Researcher: The target is an EthD family reductase from Solirubrobacter.

Target sequence: MIRGIHIVVAQPPPGVSDAEFNRWYDAHLDEILSVKGFRSARRFQLEPVVGEAGLPHRFICVYETDGDPREAVAELERAGMGSRDSYADLKDSDAGALPLPEWWDQVQFASWNGQPLGEERHGPRA

Starting minibinder sequence: DEIERLRELARAAFEDYQALRRIYLENKGKGSPEFNKAILEKTKAAYRDWRRIVEALHAAERAQ

Modelled complex:
Amino acid sequence: MIRGIHIVVAQPPPGVSDAEFNRWYDAHLDEILSVKGFRSARRFQLEPVVGEAGLPHRFICVYETDGDPREAVAELERAGMGSRDSYADLKDSDAGALPLPEWWDQVQFASWNGQPLGEERHGPRA
Amino acid sequence: DEIERLRELARAAFEDYQALRRIYLENKGKGSPEFNKAILEKTKAAYRDWRRIVEALHAAERAQ
Repeated sequence: MIRGIHIVVAQPPPGVSDAEFNRWYDAHLDEILSVKGFRSARRFQLEPVVGEAGLPHRFICVYETDGDPREAVAELERAGMGSRDSYADLKDSDAGALPLPEWWDQVQFASWNGQPLGEERHGPRA
Repeated sequence: DEIERLRELARAAFEDYQALRRIYLENKGKGSPEFNKAILEKTKAAYRDWRRIVEALHAAERAQ
């Protein structure tokens, strides 16, 4: 099965430390990886190299999918995890034990699916 | 394989949690407060069970 990717860029909202944001995101990865079609996840902190100003996102998560990432995302949406609105219903003061931080609905996200365009290529080995 | 067993358990536990969460969300603000509170508590318990399995899975992966 040819693997695709689903990538999510994000950053904490104002007033939330990177450490607190990353702690939440680690638990969030476990939720995503329990959805059918998501094979693995790796998070990276982004650093600009060839500059453009104004990119707000400091973090990226790259998920590998089992086959078509559109199918994996559809499963994610069925699980109620595909949008901020789905999570809004979980932030209930009566529910206090659900693992959502107070600021979760203020997180800035963007995501893309990626299909492979060819075989993996390798550089020379040491 | 213990890791594969734990992955299957984690997936099943998450599906149970999602099913309860869906019932809670569909009935929030509509049904009796007693029913909604009971479903919420079951949803929380299912989430905790899932977290326990995930933590066991991570521990098994580290021991490998």

Modeller: All the structures and binding outcomes here are computational estimates, and none has been measured.

Researcher: Is Q to V at position 18, in the binder's first helix, expected to increase affinity?

Modeller: Yes, a large increase is expected. The starting design has no reliable pose, whereas V18 settles against target A79. A small nonpolar side chain probably suits that alanine better than a flexible, polar glutamine. This mutant becomes the parent.

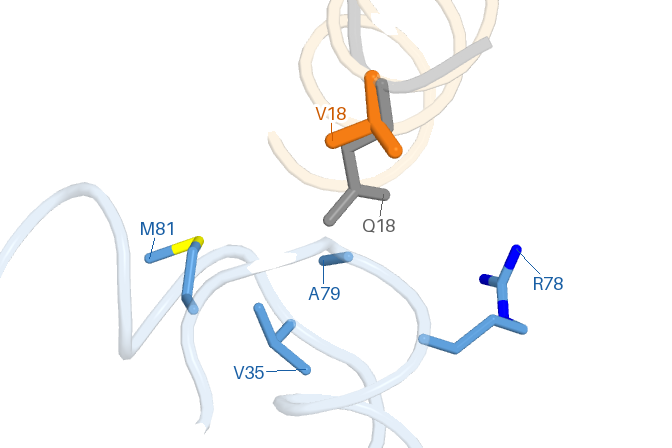
Q to V at position 18, with the old side chain in gray, the new in orange, and target V35, R78, A79 and M81 in blue. Dashes in these pictures mark polar contacts in a single prediction; the text goes by what most predictions agree on, which may be fewer bonds.

Researcher: Should I expect Y to F at position 47, in the second helix, to boost binding?

Modeller: No, expect a decline. Y47 hydrogen-bonds to target E31 and rests on P99. Phenylalanine lacks the hydroxyl and lies against target A97 and L98 instead, which apparently does not repay the lost bond in this parent.

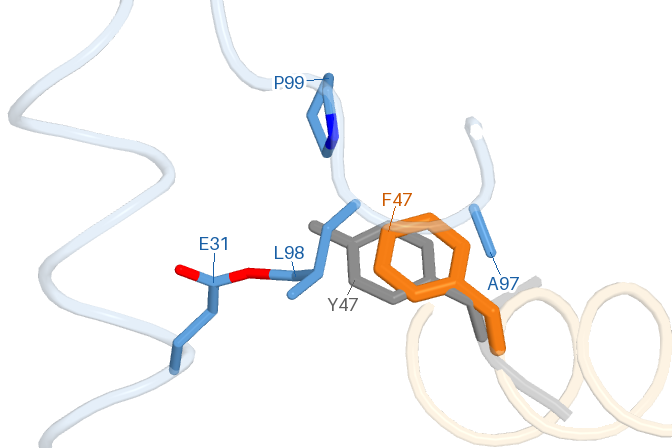
Y to F at position 47, with target E31, A97, L98 and P99.

Researcher: If A to L at position 10, in the first helix, were the only difference, would binding stay the same?

Modeller: No, it is predicted to decrease. Both side chains only graze target S34, but binder R11 loses its contact with that serine, and binder Y47 its bond to target E31. The extra bulk may unsettle nearby contacts.

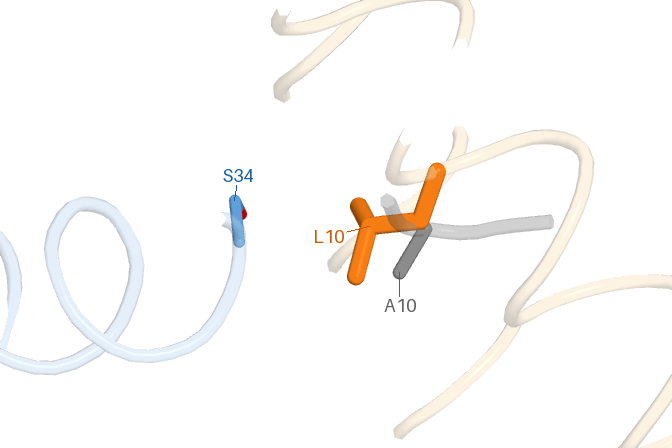
A to L at position 10, with target S34.

Researcher: Describe the change in predicted affinity from Y to T at position 17, in the first helix.

Modeller: Predicted affinity falls. Y17 just brushes target L98, and threonine makes no lasting contact, though binder Y47 now meets that leucine. The ring may fill useful space beside the target's loop.

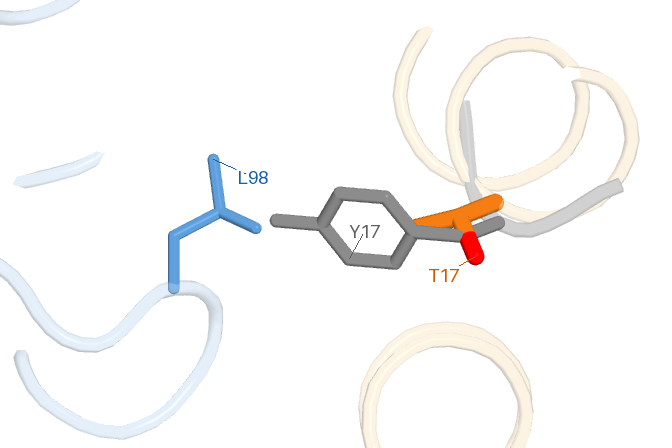
Y to T at position 17, with target L98.

Researcher: Is E to R at position 61, late in the second helix, an improvement?

Modeller: Yes, a predicted improvement, and it is carried forward. Neither side chain touches the target consistently. Elsewhere, binder K28 gains contact with target D94, while binder R21 leaves target L90. The contacts do not really explain the gain, though a positive charge may suit the acidic target surface.

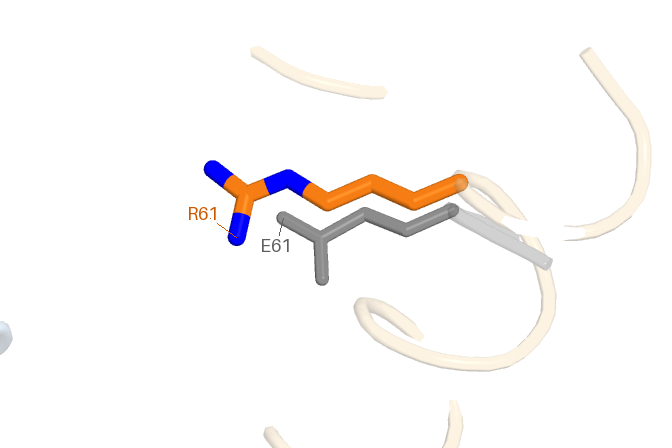
E to R at position 61, with no target residue near enough to draw.

Researcher: After A to D at position 19, K to Q at position 44 and Y to F at position 47, does the binder hold more or less avidly?

Modeller: Much less avidly, the model suggests. Position 19, previously clear of the target, forms a salt bridge with target R78. K44 hardly reaches target A97, whereas Q44 bonds to the target's D94 backbone and meets A95. F47 trades target E31 and P99 for G96 through L98. The pose moves, and binder F14, K28 and L40 lose contacts. No single substitution can be blamed from this mutant.

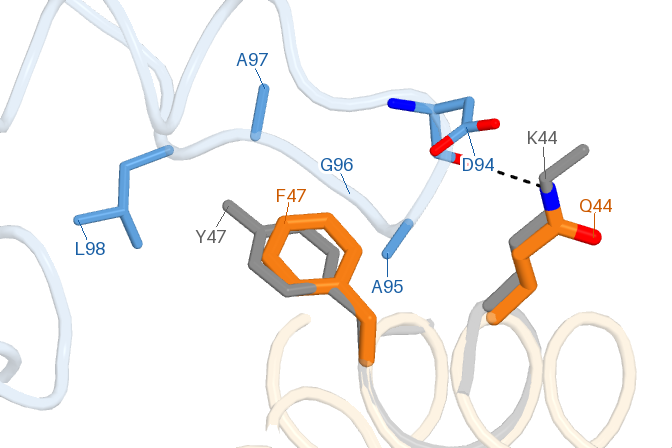
Y to F at position 47 and K to Q at position 44, with the old binder overlaid on the new pose beside target D94 through L98.

Researcher: Is A to D at position 19, with T to A at position 43 and Y to F at position 47, expected to increase affinity?

Modeller: No, a large decrease is expected. D19 again pairs with target R78. In the second helix, A43 loses threonine's faint touch on target L98, and F47 meets target A97 with no bond to E31. The binder again repositions, and the new salt bridge does not rescue the combination.

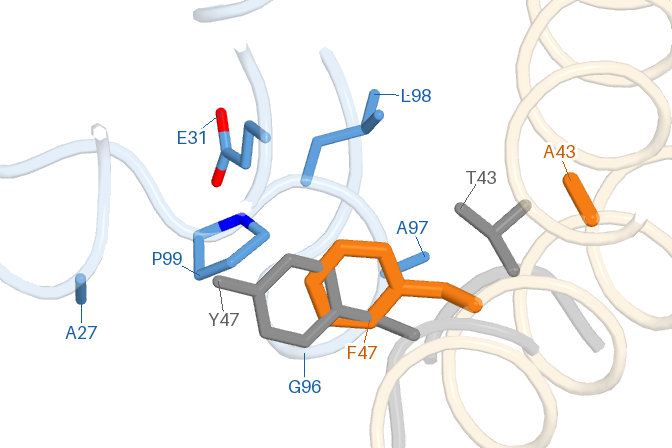
Y to F at position 47 and T to A at position 43, with target A27, E31 and G96 through P99.

Researcher: Should I expect a boost from Y to F at position 47 alone, now that the parent has R61?

Modeller: No, expect a steep decline. The ring again leaves target E31 and P99 for A97 and L98. The pose changes, separating binder K28 from target D94 and binder L40 from target A97. This substitution alone could therefore account for both triple mutants' losses.

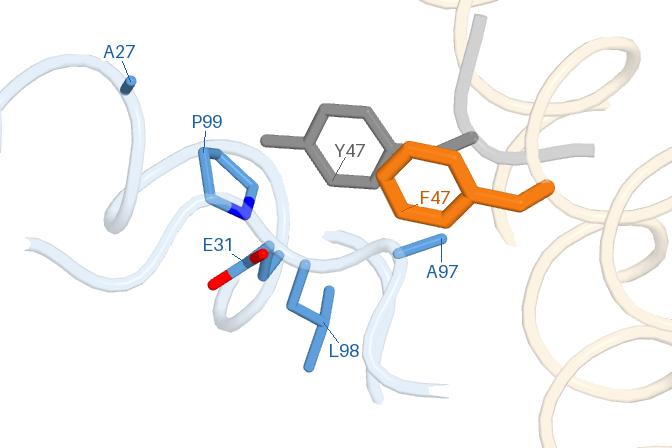
Y to F at position 47, with target A27, E31, A97, L98 and P99.

Researcher: If only R to Q at position 11, in the first helix, were changed, would binding stay the same?

Modeller: No, it is predicted to drop sharply. R11 lies against target S34, while Q11 meets target K36, and the salt bridge from binder K28 to target D94 disappears. Arginine's reach or charge may help seat the helix.

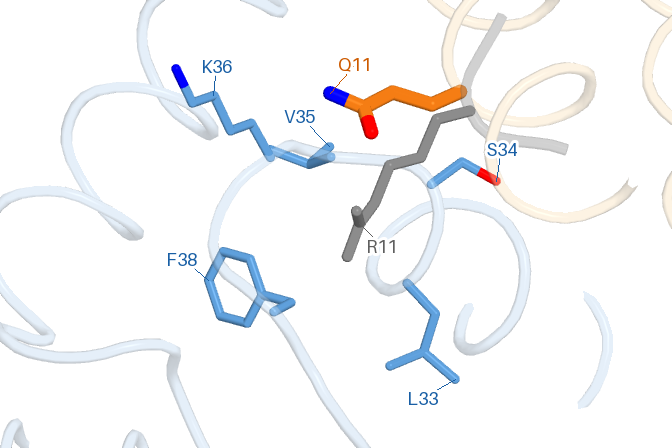
R to Q at position 11, with target L33, S34, V35, K36 and F38.

Researcher: What happens to predicted affinity with Y to R at position 24, further along that helix?

Modeller: It falls steeply. Y24 rests on target L98, whereas arginine hydrogen-bonds to target S93. Binder K28 and L40 also lose their contacts with that loop. A new polar bond seems a poor exchange for a ring covering a leucine.

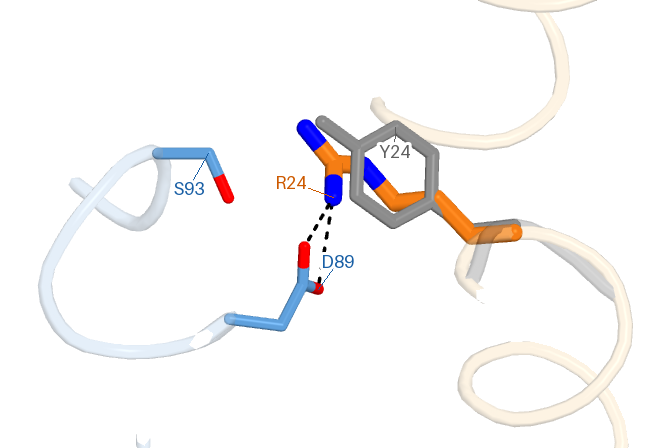
Y to R at position 24, with the old binder overlaid on the new pose beside target D89 and S93.

Researcher: Do Y to F at position 17, R to M at position 21 and Y to E at position 47 together improve on the parent?

Modeller: No, they are a big predicted step backward. Y17 sits on target P99, and R21 bonds to the backbone of target A79; in a rearranged pose, both replacements meet target L90 instead. E47 loses tyrosine's hold on target E31 and P99 and only skims Y87, L90, A95 and G96. Two hydrogen bonds go and an acid faces an acidic target, but the effects cannot be separated.

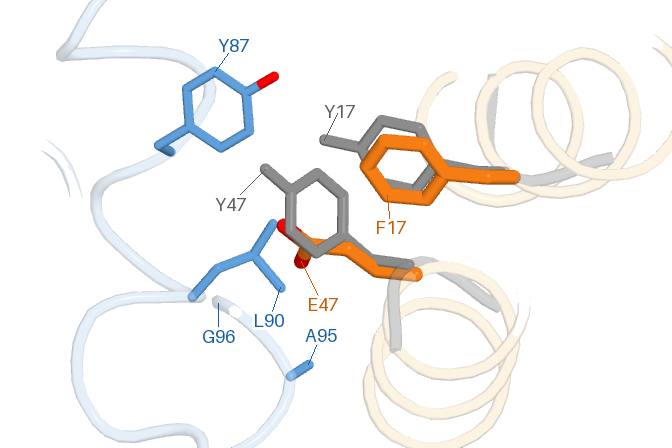
Y to E at position 47 and Y to F at position 17, with the old binder overlaid on the new pose beside target Y87, L90, A95 and G96.

Researcher: After Y to V at position 17, is binding more or less avid?

Modeller: Less avid, in the prediction. Valine gives up the ring's contact with target P99 and finds no other. Binder R21 loses its bond to target A79, and binder K28 its salt bridge. Like threonine, valine is probably too short here.

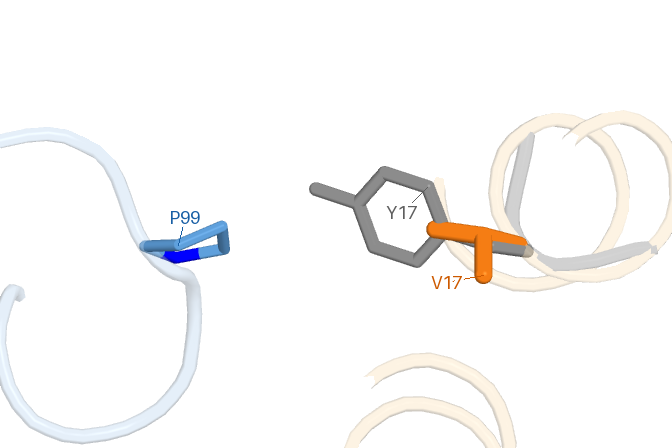
Y to V at position 17, with target P99.

Researcher: Is R to H at position 11 expected to raise affinity?

Modeller: No, a decrease is expected, though milder than with glutamine. Where arginine leans on target S34, histidine bonds to that residue's backbone and touches target K36. The bond may partly compensate, but neither shorter, largely neutral replacement matches arginine.

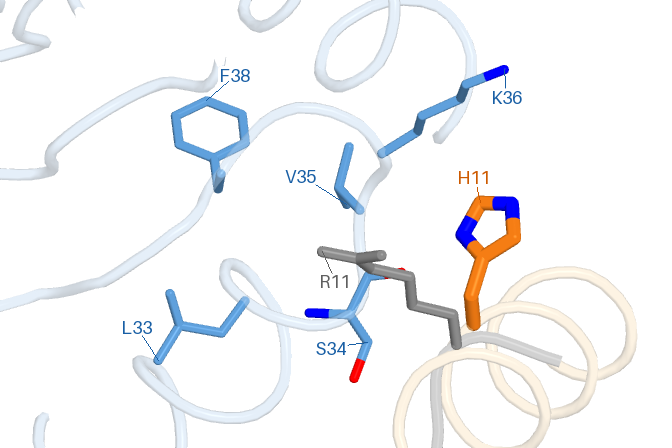
R to H at position 11, with target L33, S34, V35, K36 and F38.

Researcher: Should I expect W to V at position 50, in the second helix, to boost binding?

Modeller: No, expect a severe decline. W50 covers target D30 and E31 and hydrogen-bonds to S34. With valine, no reliable pose remains. Tryptophan offers both a broad face and a hydrogen-bond donor, so it likely anchors the binder on this target helix.

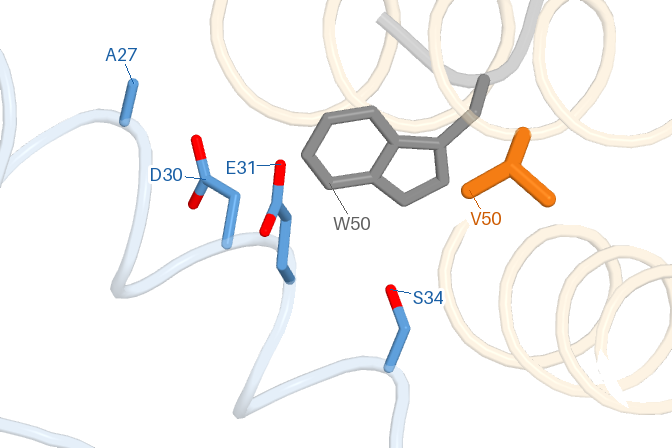
W to V at position 50, with target A27, D30, E31 and S34.

Researcher: Would binding stay the same with only R to L at position 7, early in the first helix?

Modeller: No, it is predicted to weaken. R7 lightly touches target F38 and R39, and leucine keeps neither contact. Even at this edge, a long, positive side chain seems useful.

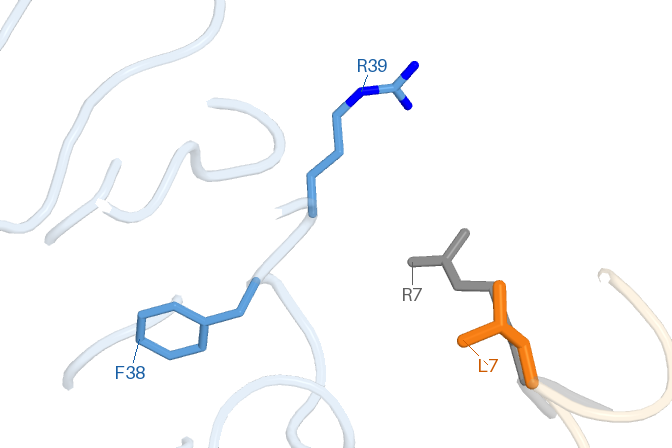
R to L at position 7, with target F38 and R39.

Researcher: Describe the change in predicted affinity from Y to W at position 47.

Modeller: Predicted affinity drops. Tryptophan keeps the contact with target P99 but not the bond to E31, and binder K28 parts from target D94. A larger ring apparently cannot replace the hydroxyl in this parent.

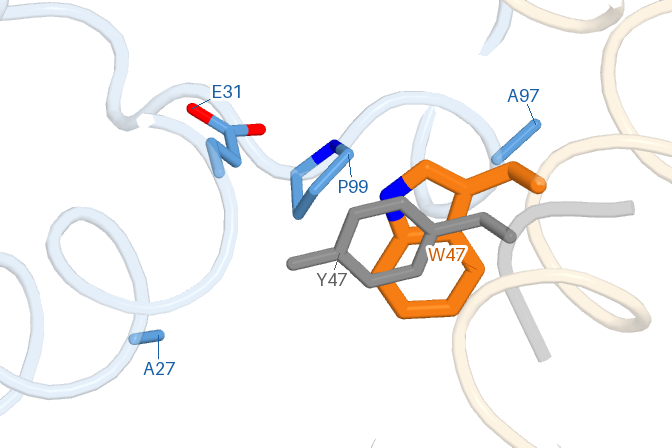
Y to W at position 47, with target A27, E31, A97 and P99.

Researcher: Is V to L at position 18 an improvement?

Modeller: No, it is a predicted step back. Both residues sit against target A79, so the contacts leave this unexplained. Since valine also outdoes glutamine, the spot may prefer a compact side chain.

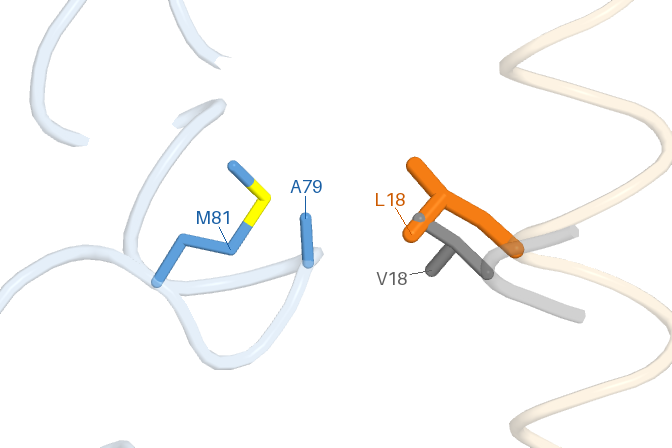
V to L at position 18, with target A79 and M81.

Researcher: After T to A at position 43, Y to F at position 47 and V to L at position 54, all in the second helix, is binding more or less avid?

Modeller: More avid, the model indicates, so this becomes the parent. Position 43 trades a glancing contact with target L98 for one with A95, F47 moves from target E31 and P99 to G96 and A97, and L54 meets target D30 as valine does. In the altered pose, binder R7 bonds to the backbone of target R39, and binder R11 to that of target L33 and F38, although binder F14, K28 and L40 each lose a contact.

F47 alone is unfavorable, so its surroundings seem to matter. The earlier mutant with A43 and F47 carries D19 and lacks L54, so the credit cannot go to one substitution.

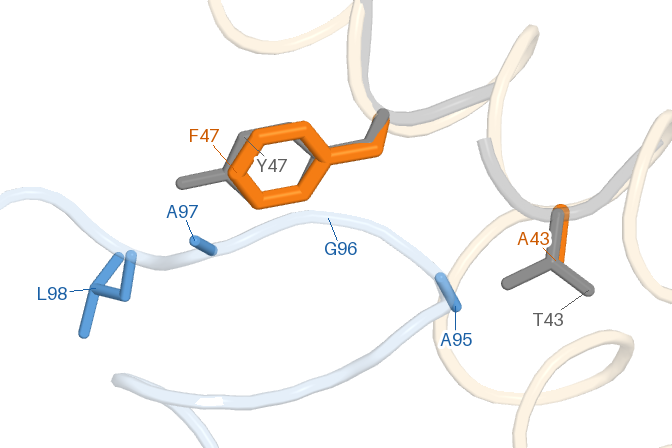
Y to F at position 47 and T to A at position 43, with the old binder overlaid on the new pose beside target A95 through L98.

Researcher: Is R to E at position 7 expected to increase affinity?

Modeller: No, a large decrease is expected. R7 now donates a hydrogen bond to the backbone of target R39, which glutamate cannot do. E7 makes no lasting contact, and a new one between binder H58 and target D30 does not compensate.

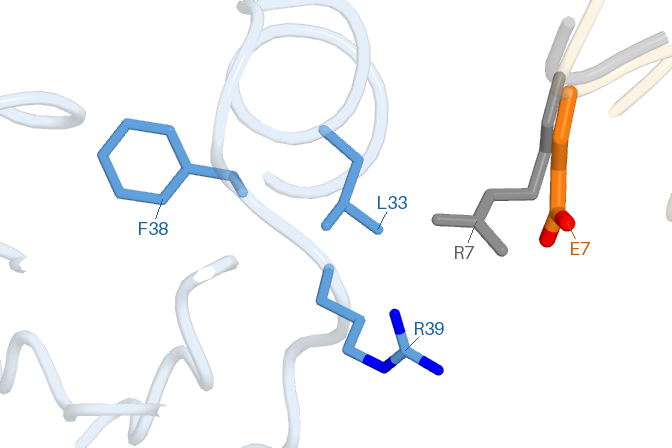
R to E at position 7, with target L33, F38 and R39.

Researcher: Which design is best overall?

Modeller: The one carrying V18, A43, F47, L54 and R61. It has a confidently modelled interface and is predicted to bind far better than the start.

Its sequence: DEIERLRELARAAFEDYVALRRIYLENKGKGSPEFNKAILEKAKAAFRDWRRILEALHAARRAQ

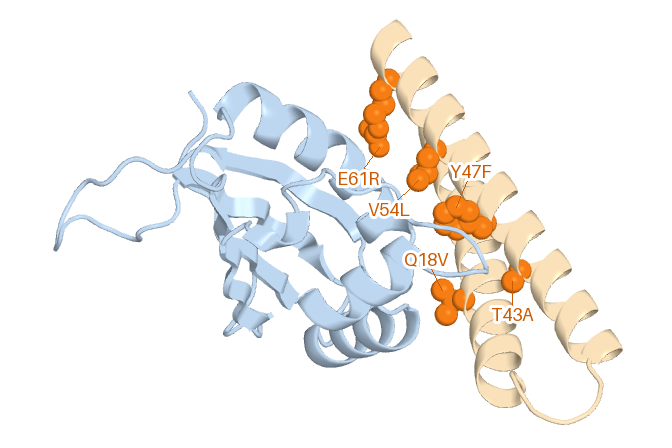
The whole final complex, with the target pale blue, the binder pale orange and the side chains that differ from the start as orange spheres.

Researcher: What does this target want from a binder?

Modeller: The predictions favor tryptophan at binder position 50, against target E31, S34 and L98, and compact valine at 18, against target R78 and A79. They favor arginines at 7 and 11, bonding to the target backbone at L33, F38 and R39, and tyrosines at 17 and 24, beside the target loop around D94 and A95. Binder F14 adds nonpolar packing on target V35, A79 and M81, though it is never varied.

Positive side chains meet the target's acids in the best model: binder K28 pairs with target D94, R51 with E31, and R61 with D30. At binder position 47, tyrosine is favored while it bonds to target E31; phenylalanine succeeds only alongside both A43 and L54.

The predictions argue against shrinking the rings at binder positions 17 and 50, replacing Y24 with arginine, removing either arginine at 7 or 11, and adding bulk at 10 or 18. They also warn against judging a substitution by one new bond, since several mutants gain one and still lose predicted affinity.